# Antibody substitutions against the UPF0125 protein GT360_06460

The target is the UPF0125 protein GT360_06460 from *Vibrio astriarenae*.

Target sequence: MRASVIYANQKDQLWLDVDVTSPATLLTAITASNIVRLFPEIDLETQKVGVFGKIKPLDSELVEGDRVEIYRPITFEDTELS

Starting antibody Fv, numbered sequentially along each chain: VH: QVQLVQSGAEVKKPGASVKVSCKASGYTFTSQHIHWVRQAPGQGLEYMGWIITSSGSANYAQKFQGRVTMTRDTSISTVYMEVRRLRSDDTAVYYCATGPNQRGVWGQGTLVTVSS VL: DIVMTQSPSSLSASVGDRVTITCRASQNISFFLHWYQHEPGKAPKLLIYAASRLGGGVTSRFSGSGSGTDFTLTISTLQPEDFATYYCLQDLSRIPTFGGGTKVDIK

The two are predicted to dock like this:
Amino acid sequence: MRASVIYANQKDQLWLDVDVTSPATLLTAITASNIVRLFPEIDLETQKVGVFGKIKPLDSELVEGDRVEIYRPITFEDTELS
Amino acid sequence: QVQLVQSGAEVKKPGASVKVSCKASGYTFTSQHIHWVRQAPGQGLEYMGWIITSSGSANYAQKFQGRVTMTRDTSISTVYMEVRRLRSDDTAVYYCATGPNQRGVWGQGTLVTVSS
Amino acid sequence: DIVMTQSPSSLSASVGDRVTITCRASQNISFFLHWYQHEPGKAPKLLIYAASRLGGGVTSRFSGSGSGTDFTLTISTLQPEDFATYYCLQDLSRIPTFGGGTKVDIK
């Protein structure tokens, strides 16, 4: 099953392709991508994830062709920067 | 190195169907989706849909749902896009493309003319 | 159903001019915004991806900025090969949508 995982911070963005065995979840794709290792600031307990701009639970079913998105949390730093 | 080569121009009458081919080379065919975009004369680019080359599953823009079918043949690294029940406003150049990231490779385009 | 409003629809400019083109999304699309150049008789070419990142082999005269709903493509010093139509594309949603295009003509 082909899918992808994307994350961006202020300086970098990665869009990683993954191939995982069905059945799979959004968490399966994120784990297979190794993106948390590349961006250690990611905290899946507090950050929302989604697919094509729609927020979904980590245990949601992964569908072929999904782009799994890890969103940055709203912080005071984000709201103070213009 | 990555290349998408489309079939030649077609002239069709209203009510007919057209099937455009898009042959991929220079990469693993099933590693990327194929997108279809068209441009009618004097108009902007219009997004049609995309196909998952590994599974053959497709996603269509609502305007084309029910009239457009996308298929693929992995043995020859080729995607097909068929428009049924053609109308004169389907006259356009049709493009296939790889995904929107830094690999945005496009085919050369296929002119489909629909005229009485 | 994300509508991309591109402005202006056309402009006239001279070689050497600084050109600015804008794109507005009907909802927040984060950085899921890309810019394409389209010359008549050729396939579209990716210029900018993820709002601000330069496409492979694209000259640094092109730059992109913005996030959320308002995005800008800038050509710092217009060259003869830059006379084309420019399109923004959002791909946040499952079905991407193009802006209406901006035609850049010789003055």

All structures and binding effects described here are computed predictions, not experimental measurements.

## Trial 1

Substituting heavy-chain serine 31 to isoleucine and light-chain arginine 53 to tryptophan makes the design underperform badly in silico. Ser31 (CDR-H1) originally makes a backbone hydrogen bond with target Arg2, while Arg53 (CDR-L2) bonds to the backbone of target Lys11 and lies against Gln13. The variant has no reliable pose, leaving the cause unresolved.

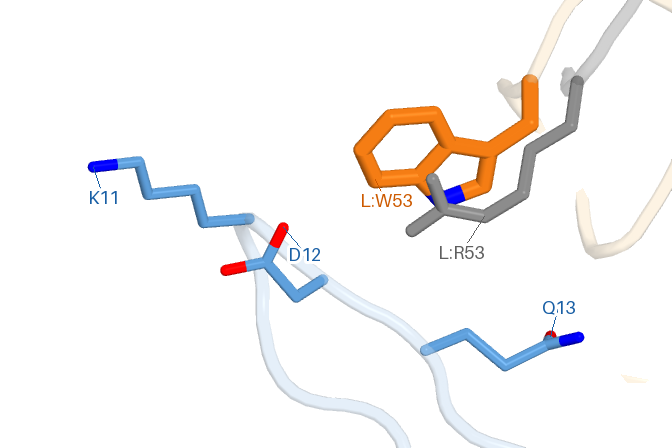
Light-chain arginine 53 to tryptophan near target Lys11, Asp12 and Gln13, with the old side chain gray, the new one orange and target residues blue. These views use one predicted model apiece and draw its polar contacts as dashes; the description keeps to bonds found in a majority of the models.

## Trial 2

With light-chain phenylalanine 31 to proline and serine 93 to leucine, predicted affinity is far lower and the binding mode uncertain. Phe31 (CDR-L1) covers target Ile6, Ala8 and Gln13, whereas Ser93 (CDR-L3) only grazes target Phe52. Proline removes the aromatic ring and constrains the backbone, but either substitution could be responsible.

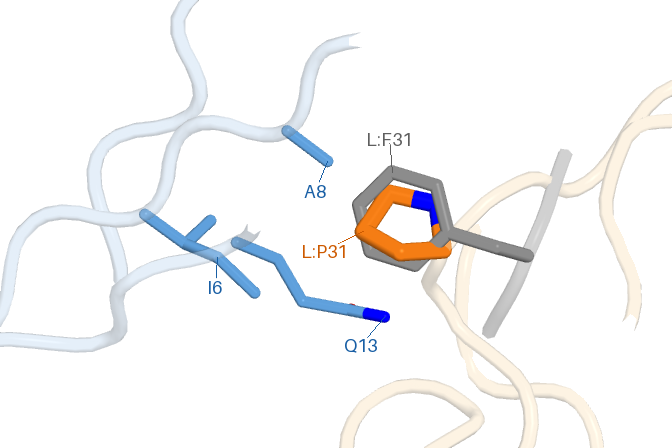
Light-chain phenylalanine 31 to proline, with target Ile6, Ala8 and Gln13.

## Trial 3

Heavy-chain glutamine 32 to lysine with light-chain serine 93 to glutamine is predicted to be harmless but brings no gain. Neither residue at position 32 holds a lasting target contact, and Gln93 skims target Phe52 as serine does. The starting design is retained.

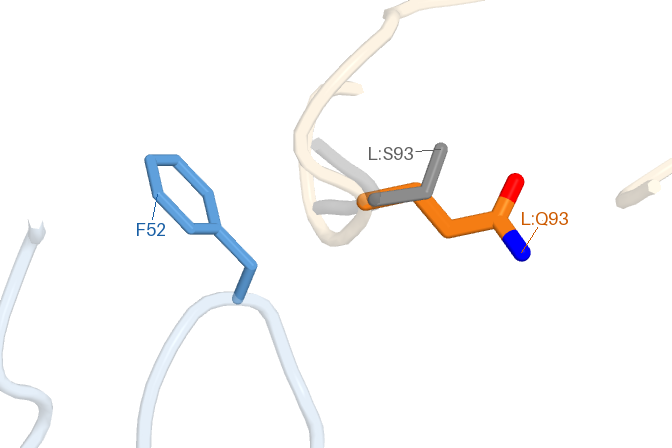
Light-chain serine 93 to glutamine beside target Phe52.

## Trial 4

Heavy-chain serine 31 to valine, paired with light-chain tyrosine 49 to phenylalanine, ranks far lower. Valine puts a branched, nonpolar group near target Arg2, and framework position 49 loses a hydroxyl at the fringe of target Gln13. No dependable complex emerges to explain so large an effect.

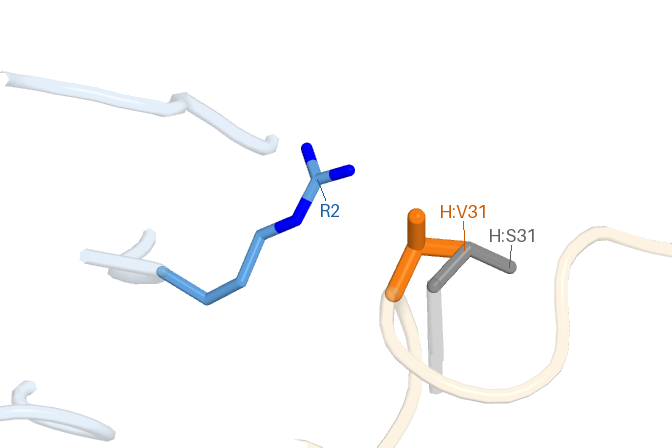
Heavy-chain serine 31 to valine beside target Arg2.

## Trial 5

The modelled interface deteriorates sharply with heavy-chain serine 54 to tyrosine and light-chain arginine 94 to asparagine, and the pose becomes uncertain. Ser54 (CDR-H2) only brushes target Arg2 and Glu64. Arg94 (CDR-L3) rests on target Phe52 and forms a salt bridge with Asp66, which neutral asparagine cannot reproduce. The added bulk of tyrosine may also contribute.

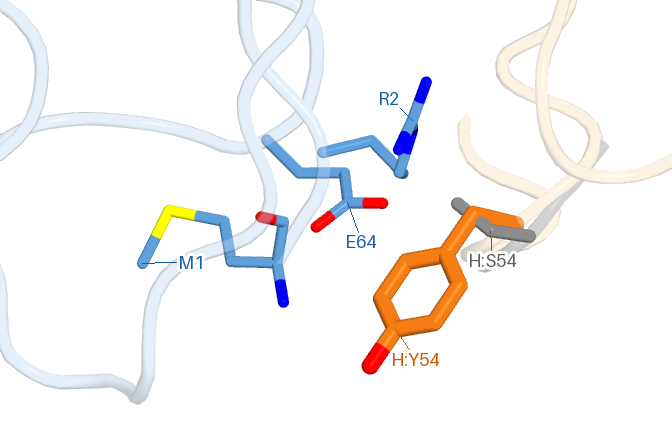
Heavy-chain serine 54 to tyrosine, laid onto the earlier pose, with target Met1, Arg2 and Glu64.

## Trial 6

Heavy-chain asparagine 101 to histidine with light-chain serine 30 to isoleucine outperforms the starting design in silico. In CDR-H3, His101 packs against target Trp15, which asparagine scarcely reaches. In CDR-L1, Ile30 meets target Tyr71 and Leu81, where serine has no stable contact. Both plausibly help by covering hydrophobic surface, although heavy-chain Ser55 loses its packing on target Glu64. This becomes the best design so far.

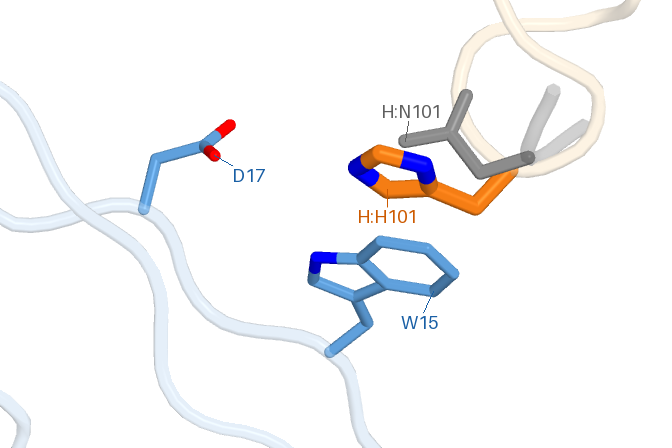
Heavy-chain asparagine 101 to histidine, with target Trp15 and Asp17.

## Trial 7

Light-chain glutamine 27 to phenylalanine and arginine 53 to leucine are together predicted to be harmful. Position 27 loses a marginal contact with target Ser82. Arg53 by now only skirts target Lys11 and Gln13, whereas leucine packs against Asp12 and Gln13, and light-chain Asp91 regains a salt bridge with target Arg67. Nonpolar groups may suit these polar surroundings poorly.

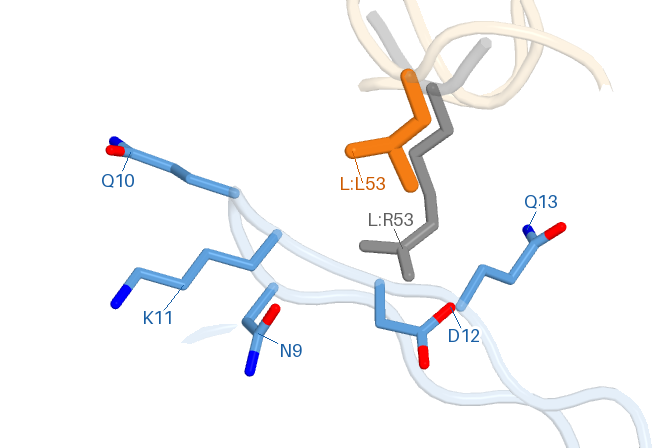
Light-chain arginine 53 to leucine, with the old binder laid onto the new pose, beside target Asn9 through Gln13.

## Trial 8

Predicted affinity is higher with heavy-chain serine 55 to glycine, which is carried forward. Glycine gives up the hydrogen bond that serine now makes with target Glu64, but heavy-chain Ser57 forms one instead. The flexibility of glycine may let CDR-H2 present Ser57 more favorably.

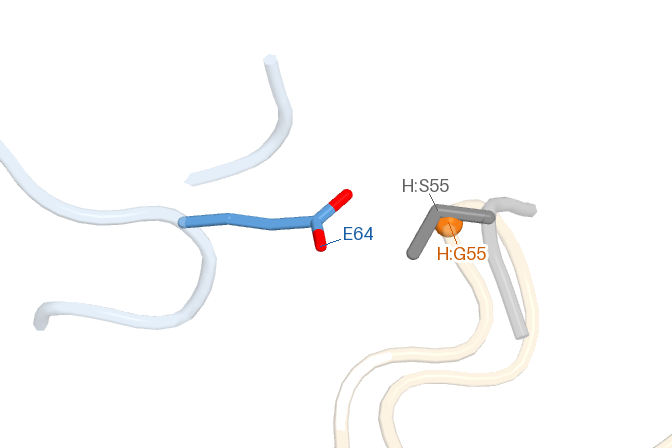
Heavy-chain serine 55 to glycine beside target Glu64.

## Trial 9

Light-chain alanine 50 to leucine with leucine 92 to arginine ranks lower than the best design so far. Ala50 (CDR-L2) hardly touches target Gln13, while Leu50 adds a backbone hydrogen bond to it and packs against Ile6, Gln13 and Trp15. Arg92 (CDR-L3) loses leucine's packing on target Phe52, keeps the backbone bond to Arg67, and bonds to Gly53 and Ser82. Polar contacts also appear elsewhere, so their cost in desolvation may outweigh their benefit.

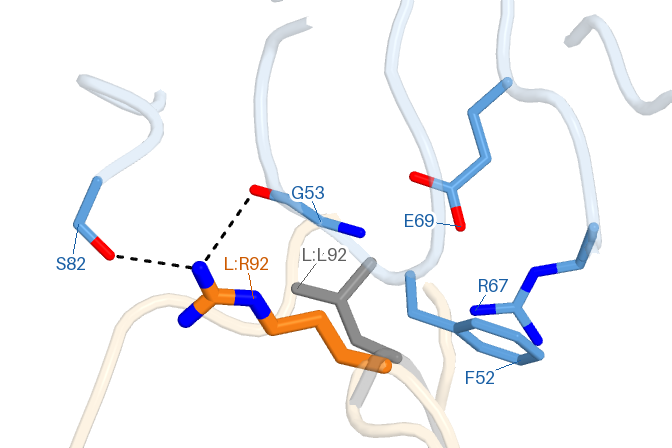
Light-chain leucine 92 to arginine, with target Phe52, Gly53, Arg67, Glu69 and Ser82.

## Trial 10

On its own, light-chain alanine 50 to lysine is predicted to be very harmful. Lysine packs against target Gln13 and hydrogen-bonds to it, so lost contacts do not explain the result. A long, charged side chain may be costly to accommodate here.

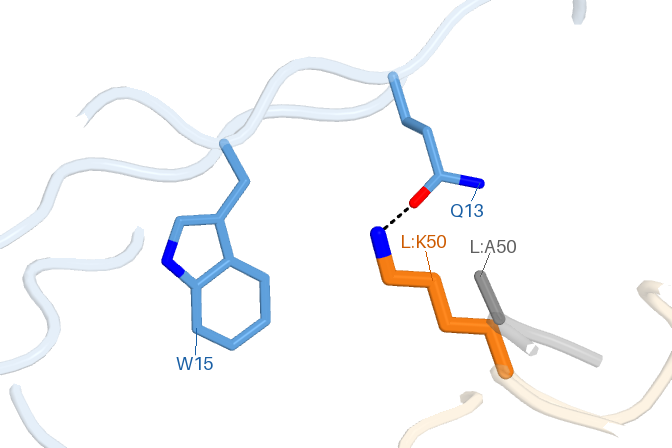
Light-chain alanine 50 to lysine, with target Gln13 and Trp15.

## Trial 11

Light-chain phenylalanine 31 to isoleucine underperforms in silico. The ring spans target Ile6, Ala8, Asn9, Gln10 and Gln13, but isoleucine retains only Gln13. Although light-chain Asp91 recovers its salt bridge with target Arg67, hydrophobicity alone apparently cannot replace a broad, flat side chain.

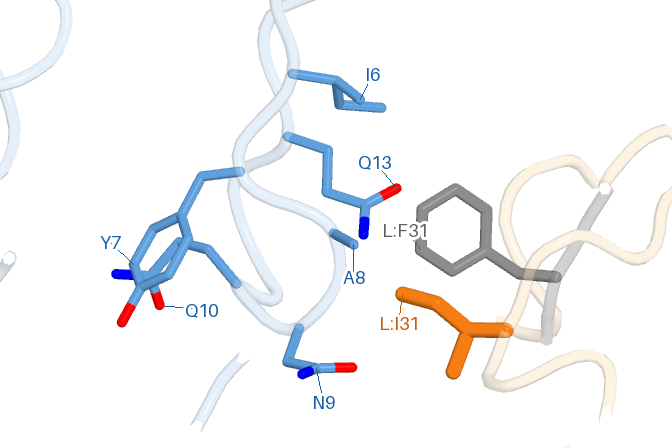
Light-chain phenylalanine 31 to isoleucine, with target Ile6 through Gln10 and Gln13.

## Trial 12

Combining heavy-chain glycine 55 to asparagine with light-chain serine 93 to tryptophan ranks far lower and yields no trustworthy pose. The original residues only graze target Glu64 and Phe52, respectively. Reduced loop flexibility or crowding by tryptophan could be the cause.

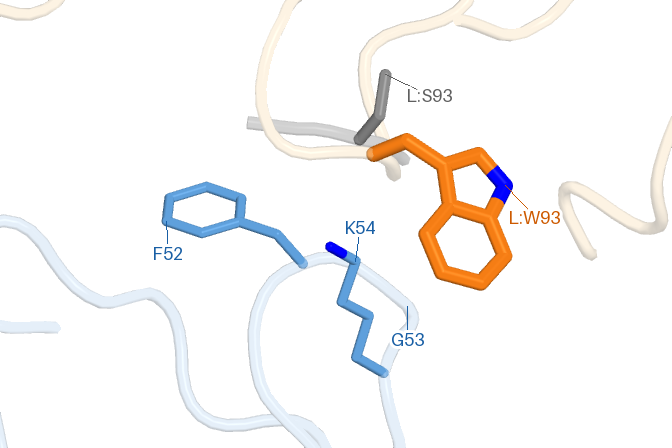
Light-chain serine 93 to tryptophan, laid onto the earlier pose, with target Phe52, Gly53 and Lys54.

## Trial 13

The modelled interface improves with heavy-chain isoleucine 52 to valine and serine 57 to threonine, and both are kept. Val52 stays against target Glu64 but releases Gly65. Thr57 preserves the hydrogen bond to Glu64 and adds packing and a backbone bond, while heavy-chain Pro100 settles against target Trp15. The pair may fit CDR-H2 more closely around the glutamate.

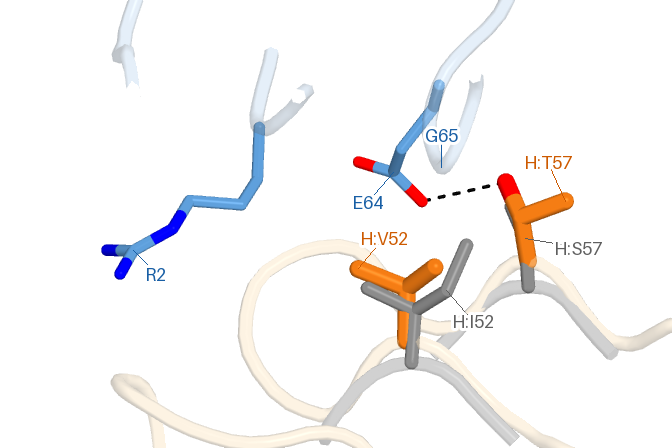
Heavy-chain isoleucine 52 to valine and serine 57 to threonine, with target Arg2, Glu64 and Gly65.

## Trial 14

Heavy-chain histidine 101 to arginine with light-chain arginine 94 to glycine gives far lower predicted affinity and no well-defined pose. The pair removes both the ring against target Trp15 and the side chain engaging target Phe52 and Asp66, so either loss may matter.

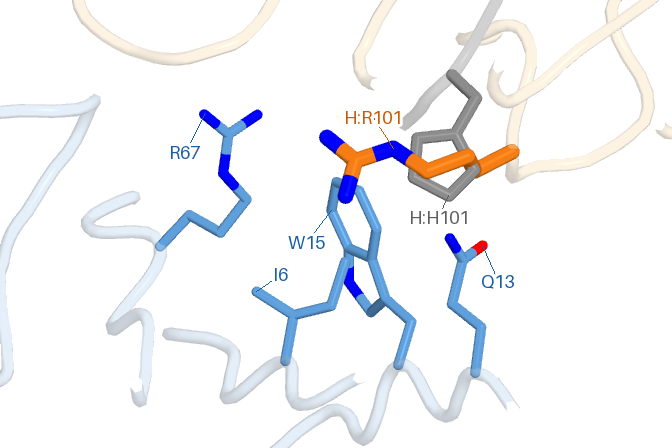
Heavy-chain histidine 101 to arginine, laid onto the earlier pose, with target Ile6, Gln13, Trp15 and Arg67.

## Trial 15

Light-chain arginine 94 to serine ranks lower than the best design so far. Serine still packs against target Phe52, but the salt bridge to Asp66 disappears. This single substitution suggests that the charge pair contributes to predicted affinity.

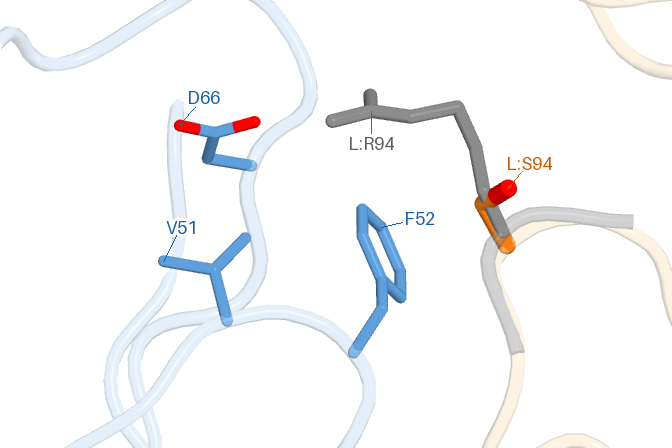
Light-chain arginine 94 to serine, with target Val51, Phe52 and Asp66.

## Trial 16

Heavy-chain serine 31 to tyrosine leaves the ranking essentially unchanged and is not adopted. Packing against target Arg2 replaces the backbone hydrogen bond, and heavy-chain Gly55 gains a backbone bond to target Glu64. Bulk alone at position 31 is therefore unlikely to explain trials 1 and 4.

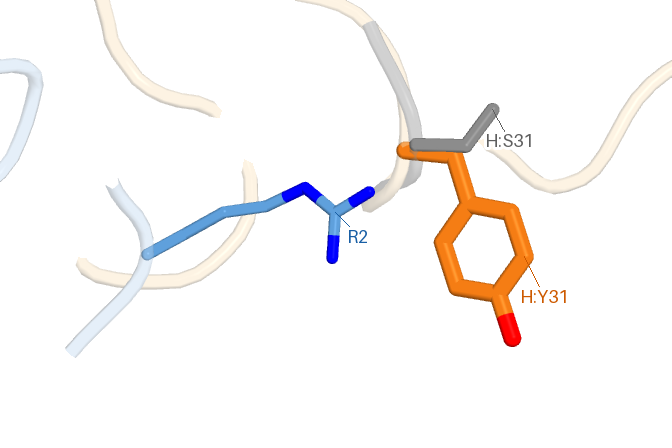
Heavy-chain serine 31 to tyrosine beside target Arg2.

## What the predictions favor

The best design comes from trial 13, ranks far higher than the start and has a confidently modelled interface. It carries the substitutions to heavy-chain Val52, Gly55, Thr57 and His101 and light-chain Ile30.

Final sequence: VH: QVQLVQSGAEVKKPGASVKVSCKASGYTFTSQHIHWVRQAPGQGLEYMGWIVTSGGTANYAQKFQGRVTMTRDTSISTVYMEVRRLRSDDTAVYYCATGPHQRGVWGQGTLVTVSS VL: DIVMTQSPSSLSASVGDRVTITCRASQNIIFFLHWYQHEPGKAPKLLIYAASRLGGGVTSRFSGSGSGTDFTLTISTLQPEDFATYYCLQDLSRIPTFGGGTKVDIK

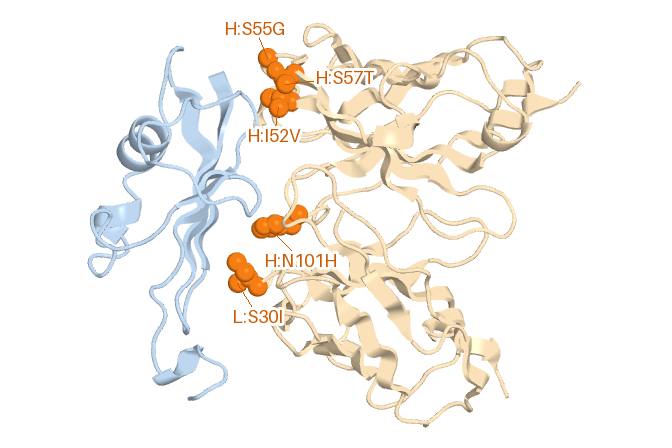
The final complex, with the target pale blue, the binder pale orange and side chains differing from the start as orange spheres.

The predictions favor rings and nonpolar groups over the target's hydrophobic patches. Light-chain Phe31 and Phe32 share target Ile6, light-chain Ile30 meets Tyr71, heavy-chain Trp50 covers Phe52, and heavy-chain Pro100 and His101 lie against Trp15. Of these, only Phe31 is tested in isolation.

Polar partners complete the interface. Target Asp66 appears to want the positive charge of light-chain Arg94, and target Arg67 forms backbone hydrogen bonds with light-chain Asp91 and Leu92. Target Glu64 suits a compact CDR-H2, with glycine at heavy-chain 55 and a small hydroxyl-bearing residue at 57.

The predictions argue against replacing light-chain Phe31 or Arg94, against lysine at light-chain 50 and, less certainly, against large hydrophobic residues at light-chain 93. Additional contacts alone are no assurance of higher predicted affinity.